# Fitting a nanobody to an AsnC family regulator

A tyrosine projects from a helix at the heart of this binding site, near a β-strand bearing both hydrophobic and acidic side chains. It belongs to the target, an AsnC family transcriptional regulator from Salipiger. The binder was a nanobody, numbered sequentially along its chain.

Target: MLDDTDRRILRQYQAAPGVASAELAERAGVTPSTLARRLAAMRAEGVLKGVRGVIHWPALGYELEVSLRVTLDKTAPRAFDEFIVSARGVPEVIEIQTFLGTVDVRLAVVARDLGHYQTLYREKLLTLPHIADIEALMHVALVKHDETVPL

Starting binder: QVQLVESGGGSVQAGGSLRLSCAASGSLSNFLAVAWFRQAPGKGREGVAVIIGRTYYADAVKGRFTISQDNAKNTLYLQMNSLKPEDTAMYYCAAAIFLSSLRGEFKEESYAYWGQGTQVTVSS

Here is the predicted structure of the unmutated complex.
């Protein structure tokens, strides 16, 4: 379980992930050796999962994101499994989530432009097995995107 | 702004055939979906046939009507065979750049681009 010291470290880490270890320790109110021990323990326990590169996708030409909410024809006993396996094979599908409810699966789809999305929709998405319905939600604006959680 | 213009309507006896054309002022390949709708007197406008990579038909016209698209000519076609008096309607060409729902492919509110229509009259 995280204690108050661990939470102070994580708050500063989320606020400024690119700062050097010495600065992170100062901001969290701990010694550099305490910081090193606490981070190592959090990594070992799976609390701190790692680091990743964050890329501005529009700079690579990806100007469009569409959320697809899919309802499956569940009269086939393997509809869910077969859909998911096929959907994982589509590179432009960057997220897949499953739900309990009227919508079964959400796909996050990225495309360079509307023409690319239209081709992708016709050729790779509409052809996925066991689709009963798709509701397509085109991303207009990203109003809030926090990569932090309340600590 | 793309404009859609239908042609090929007319009067025909039951059992006859007509081919409707819809000329687009821009590229039809810019649309996700292209469709034919029809409206009989006193009725609502209903979907007849749709292309979204594959073709979809209303039950009333399956096996008799064929939708096709010639992107080089920017023209949508509806081949209507074995015509019946109940096929009498104003026929409209429609197009959409985006569909918010797959089930909405036959719903008029899914389409933002419309032609003025061409009349088809089938006499007994």

All structures and binding outcomes here were computed, not measured. Each mutant was built from and compared with the reference, the best design up to that point.

## Mutant 1

Tyr56Asn, Ile97Pro, Phe98Ile and Ser101Tyr on the binder sent predicted binding far below the reference. No reliable pose emerged. In CDR3, Ile97 had packed against target Leu114 and hydrogen-bonded through its backbone to Gln118, while Phe98 had nestled among target Val66, Tyr117, Ala136 and Met138. Proline and a smaller side chain may have disrupted this hydrophobic fit.

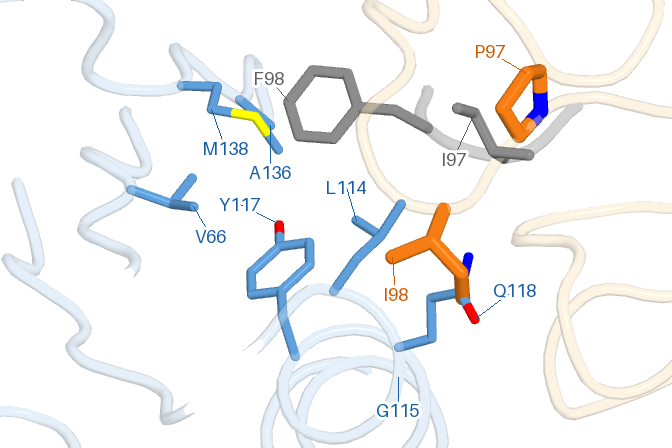
Phe98Ile and Ile97Pro on the earlier pose, with old side chains gray, new ones orange and target residues, including Leu114, Tyr117 and Met138, blue. Each close-up shows one of several predicted models, with close polar atoms joined by dashes; the text counts only contacts that most of the models share.

## Mutant 2

For Ile52Leu with Ser101Arg, the predicted verdict was neutral. In CDR2, leucine covered target Tyr121 and Leu126 as isoleucine had. Arg101 formed a salt bridge with target Asp133 and lay against Glu135, both only grazed by serine. However, binder Arg103 lost its own bridge to Asp133 while gaining a hydrogen bond to the target's Ala132 backbone, so the exchange may have evened out. Neither change was kept.

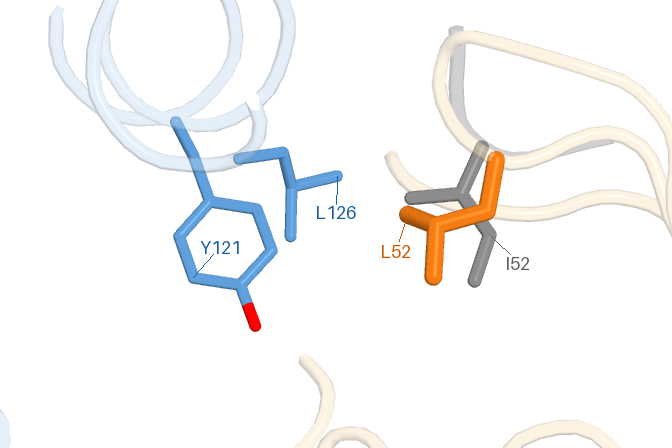
Ile52Leu beside target Tyr121 and Leu126.

## Mutant 3

Gly53Leu, Ser101Thr, Leu102Trp and Arg103Tyr came next, and modelled binding worsened sharply, with no dependable pose. Binder Leu102 had packed against target Leu126 and Ile134, bonding backbone to backbone with the latter. Tryptophan was perhaps too bulky there, and Tyr103 could not replace arginine's charge pairing with target Asp133.

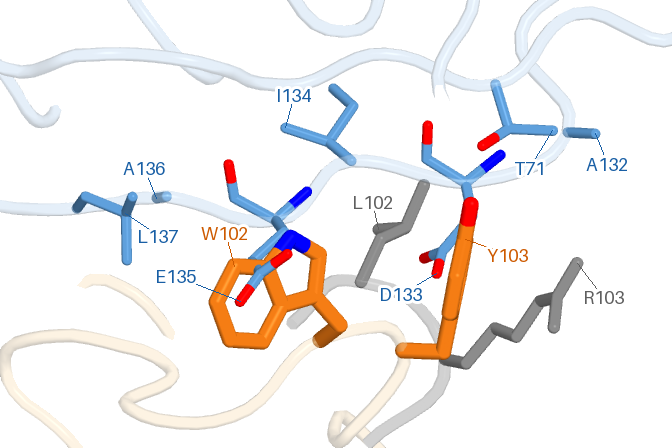
Leu102Trp and Arg103Tyr on the earlier pose, near target Asp133 and Ile134.

## Mutant 4

The binder carrying Asn30Ser, Ile52Ser, Phe98Pro and Ser100Leu was predicted to underperform the reference badly. Its placement was uncertain. Ser52 offered little to cover target Tyr121 and Leu126, and Pro98 removed the ring beside target Tyr117. Lost hydrophobic packing was a plausible cause.

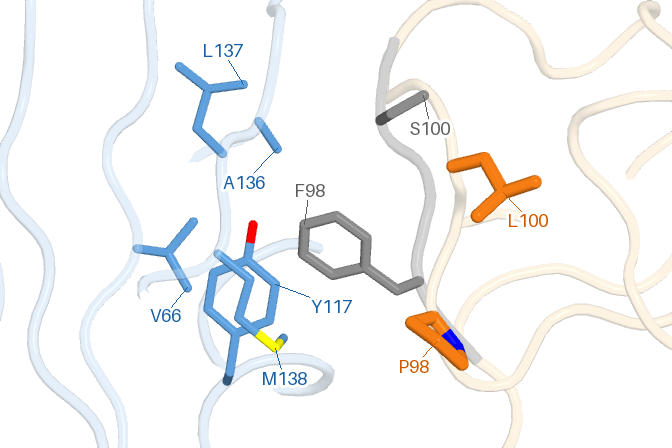
Phe98Pro and Ser100Leu on the earlier pose, near target Tyr117, Ala136 and Met138.

## Mutant 5

With Asn30Tyr, Leu32Glu, Ser100Ala and Arg103Ala, computed binding fell steeply, leaving no trustworthy pose. In CDR1, Asn30 had made a backbone hydrogen bond to target Gln118, and Leu32 had rested against Gln118 and Tyr121. Glutamate probably suited that packing role poorly, while Ala103 gave up the salt bridge to target Asp133.

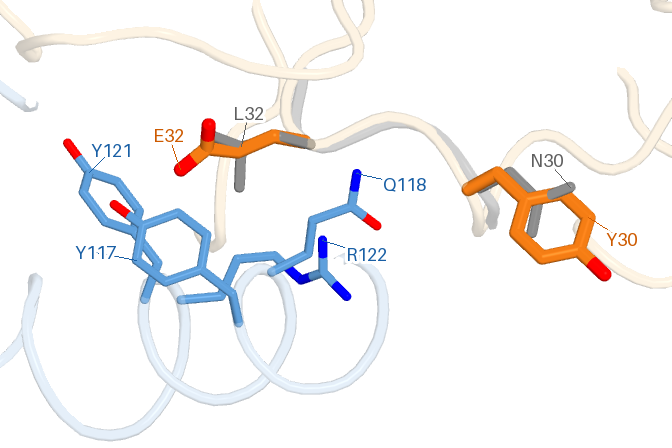
Leu32Glu and Asn30Tyr on the earlier pose, near target Gln118 and Tyr121.

## Mutant 6

Ser29Asp, Ile52Leu, Ser100Pro and Ser101Arg were together predicted to stabilize binding. Arg101 now bridged both target Asp133 and Glu135, although Arg103 again lost its salt bridge. Pro100 kept serine's backbone hydrogen bond to target Ala136, Leu52 preserved its packing, and Asp29 still only brushed target Gln118.

Since mutant 2 shared the changes at 52 and 101, the difference depended on adding Asp29, Pro100 or both. Proline may have stiffened the loop against the target strand. This mutant became the reference.

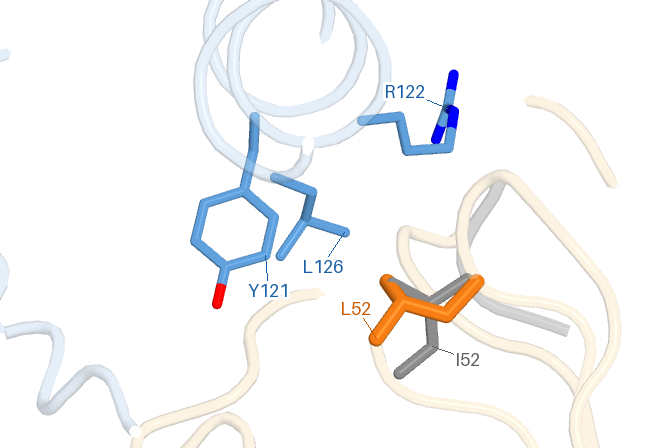
Ile52Leu beside target Tyr121, Arg122 and Leu126.

## Mutant 7

Leu32Ile and Arg103Ile were examined together, and predicted binding worsened. Ile32 retained target Gln118 and Tyr121 but lost Arg122, which leucine had reached in this reference. Ile103 scarcely met target Asp133 and lacked the hydrogen bonds that Arg103 had made to it and to Ala132. Either loss could have mattered.

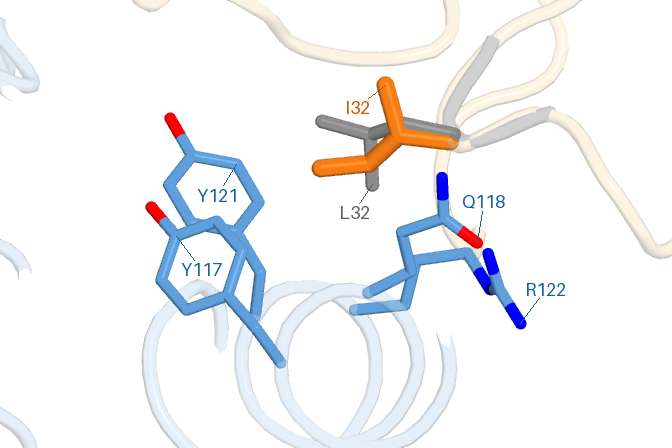
Leu32Ile among target Gln118, Tyr121 and Arg122.

## Mutant 8

Carrying Gly104Ala and Ala112Asp, the binder fell far short of the reference in predicted binding and found no convincing pose. Neither CDR3 position had touched the target consistently, so contacts did not explain this. The loop's own shape may have suffered.

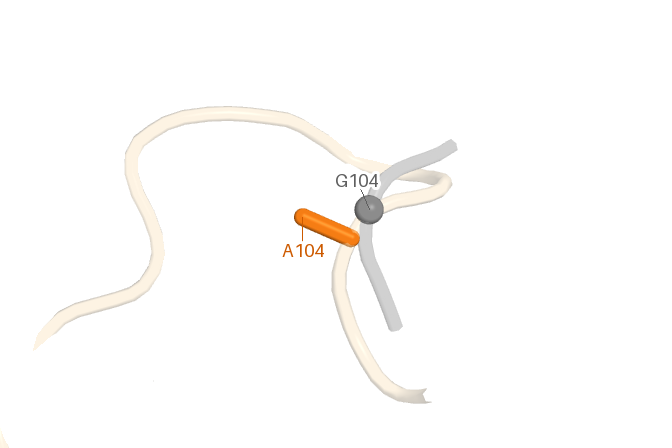
Gly104Ala, with no target residue near enough to draw.

## Mutant 9

Leu32Phe, Leu52Ser, Gly53Leu and Phe98Ser brought modelled binding far down, without a reliable pose. The serines removed hydrophobic side chains from beside target Tyr121 and Tyr117, while Phe32 and Leu53 added bulk near target Arg122. Both gaps and crowding were possible.

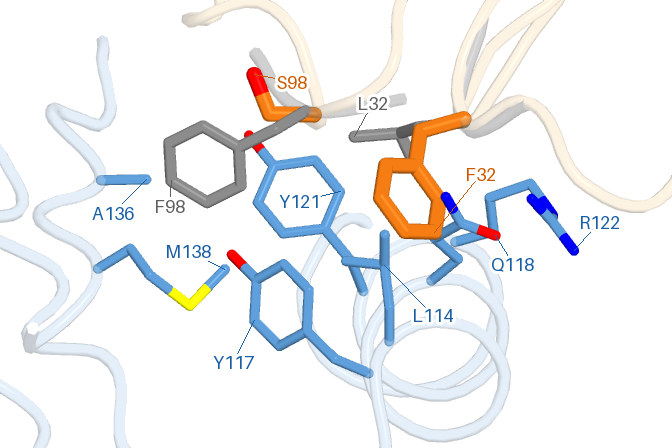
Leu32Phe and Phe98Ser on the earlier pose, near target Tyr117, Tyr121 and Met138.

## Mutant 10

For Glu105Ile with Phe106Leu, the predicted verdict was stabilizing. Neither CDR3 position made lasting target contact before or after, so the interface offered no direct explanation. An effect on loop conformation was conceivable. Both changes entered the reference.

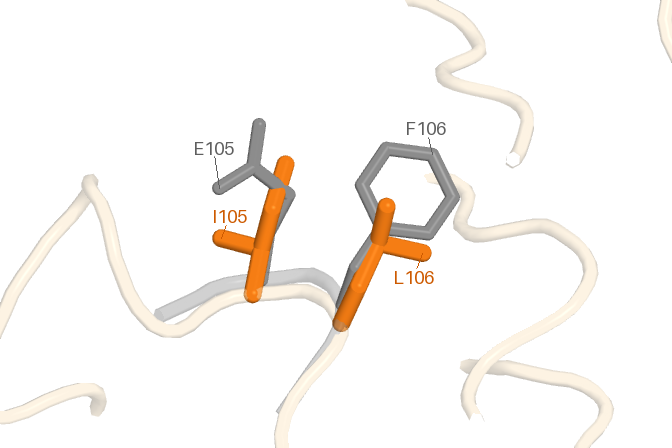
Glu105Ile and Phe106Leu, with no target residue near enough to draw.

## Mutant 11

Phe31Lys, Leu52Ile, Pro100Lys and Arg101Asp followed, and computed binding worsened greatly. The pose was unresolved. Asp101 replaced the partner of target Asp133 and Glu135 with a like charge, making repulsion a likely contributor. Lys31 also altered a binder residue whose backbone had bonded to target Arg122.

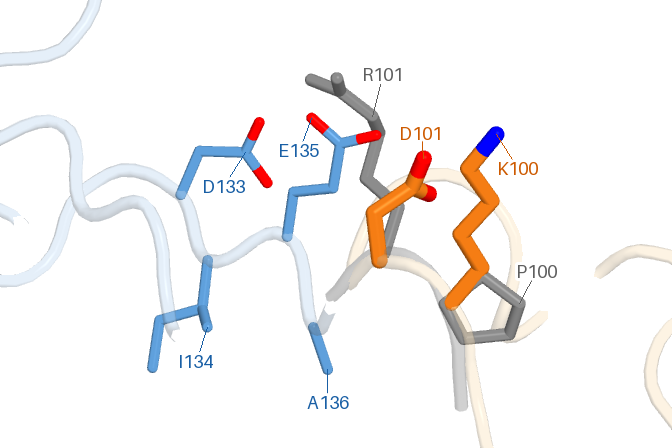
Arg101Asp and Pro100Lys beside target Asp133, Glu135 and Ala136.

## Mutant 12

The binder with Gly53Tyr, Pro100Met, Arg101Trp and Arg103His was predicted to trail the reference by a wide margin, with no settled pose. Both arginines had formed salt bridges with target Asp133 in this reference. Tryptophan and a mostly neutral histidine probably left the acidic strand without a charged partner.

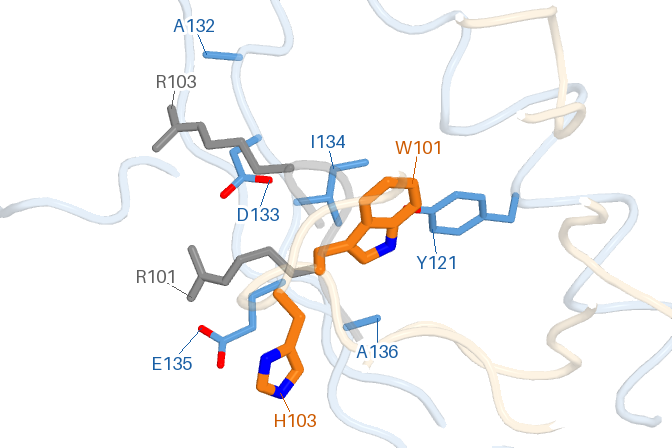
Arg101Trp and Arg103His on the earlier pose, near target Asp133 and Glu135.

## Mutant 13

Leu52Pro, Phe98Ser, Leu102Arg and Arg103Asn lowered predicted binding drastically, and the binder could not be placed with confidence. The leucines that had shared target Leu126 were gone, as was the ring against target Met138. So much hydrophobic packing changed that no single cause stood out.

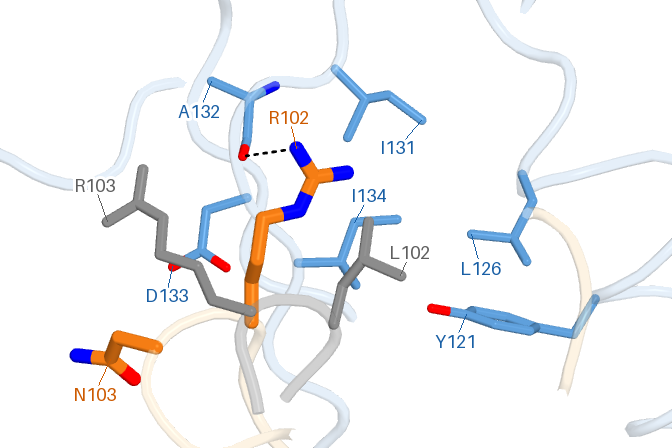
Leu102Arg and Arg103Asn near target Leu126, Asp133 and Ile134.

## Mutant 14

The modelled verdict on Phe98Leu, Leu99Tyr, Arg101Gly and Leu102Trp was strongly destabilizing, with no credible pose. Gly101 could form no salt bridges. Leu98 shrank a well-packed side chain, Tyr99 enlarged one that had skimmed target Tyr121, and Trp102 added bulk beside target Ile134. Hydrophobic character alone was apparently not enough.

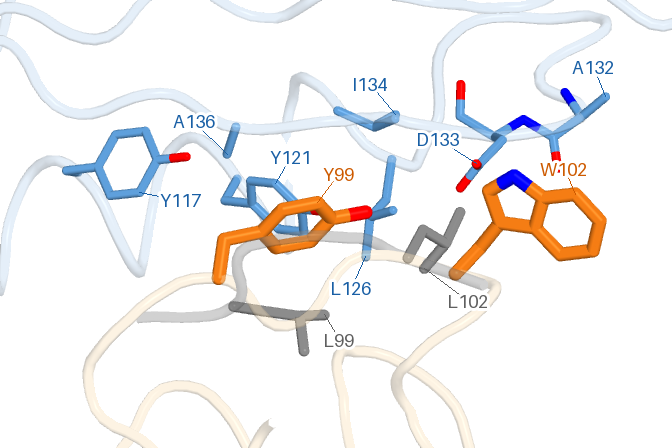
Leu102Trp and Leu99Tyr on the earlier pose, near target Tyr121, Leu126 and Ile134.

## Mutant 15

When Pro100Ser, Arg101Ser, Leu102Pro and Glu108Pro were combined, predicted binding worsened severely and the pose became uncertain. The serines restored starting residues, and Glu108 had made no regular target contact. Proline lacks a backbone NH, so Pro102 may have broken leucine's pairing with target Ile134.

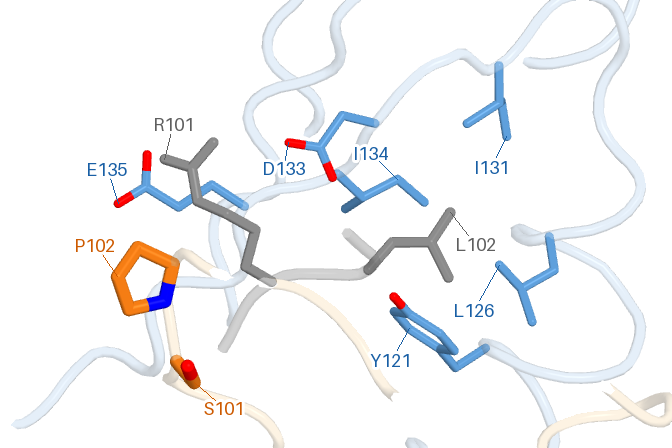
Leu102Pro and Arg101Ser on the earlier pose, near target Asp133, Ile134 and Glu135.

## Mutant 16

Carrying Asp29Ser and Pro100Val, the binder roughly matched the reference in predicted binding. Ser29 stayed at the fringe of target Gln118, and Val100 kept the backbone hydrogen bond to target Ala136. That bond needed no particular side chain, and β-branched valine may have restrained the loop much as proline did. The reference was retained.

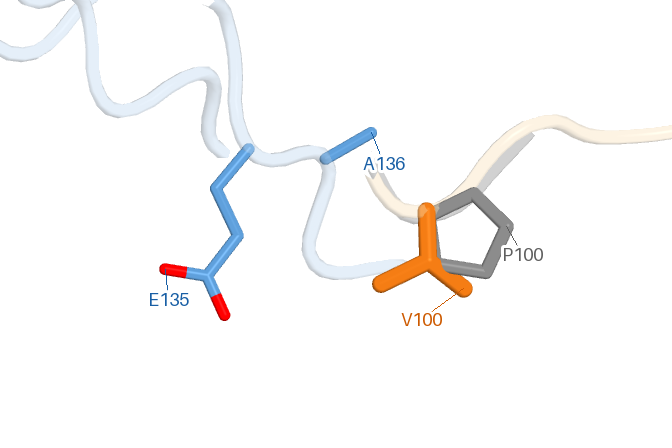
Pro100Val beside target Glu135 and Ala136.

## Mutant 17

Leu52Met and Leu102Arg on the binder put computed binding far below the reference. Met52 kept target Tyr121 and Leu126 and, along with binder Leu32, gained contact with Arg122. Arg102 kept target Leu126 and the backbone bond to Ile134 but stopped packing against Ile134. A charge in this hydrophobic spot was the likelier cause, although the changes were not tested separately.

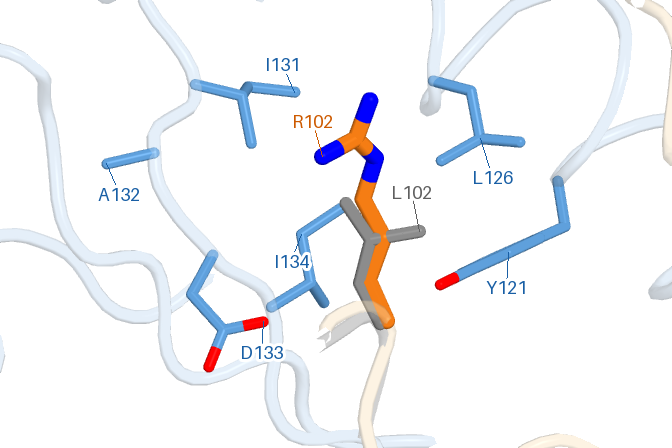
Leu102Arg near target Tyr121, Leu126 and Ile134.

## What this target asks of a binder

The best design was mutant 10, carrying Ser29Asp, Ile52Leu, Ser100Pro, Ser101Arg, Glu105Ile and Phe106Leu. It was predicted to bind better than the start, with moderate confidence in its interface.

Final binder: QVQLVESGGGSVQAGGSLRLSCAASGSLDNFLAVAWFRQAPGKGREGVAVILGRTYYADAVKGRFTISQDNAKNTLYLQMNSLKPEDTAMYYCAAAIFLPRLRGILKEESYAYWGQGTQVTVSS

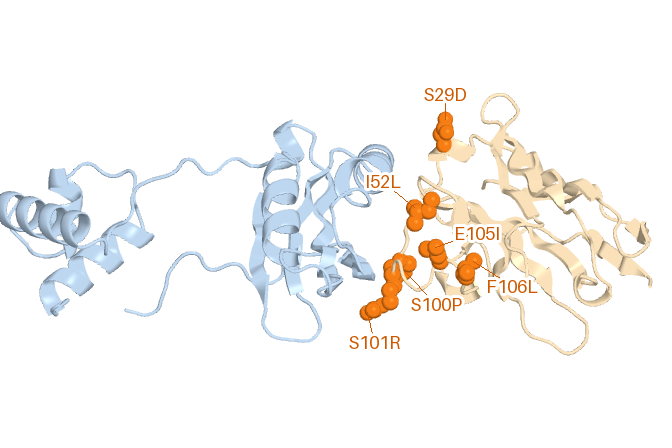
The final complex, with the target pale blue, the binder pale orange and side chains that differ from the start as orange spheres.

The predictions favored hydrophobic side chains of fitting size: binder Leu32 and leucine or isoleucine at 52 against target Tyr121, Ile97 against Leu114, Phe98 among Val66, Tyr117, Ala136 and Met138, and Leu102 against Leu126 and Ile134.

Along the target strand, they favored backbone hydrogen bonds from binder positions 100 and 102, with proline or valine at 100, and arginines at 101 and 103 facing the acidic patch of Asp133 and Glu135. Away from the interface, the pair Ile105 and Leu106 was also preferred.

They disfavored mutants with polar or charged residues at the hydrophobic positions, bulk at 53 or 102, proline at 97, 98 or 102, an acid at 101, or no arginine at 103. These changes always came in combination, so each is a caution rather than a proven cause.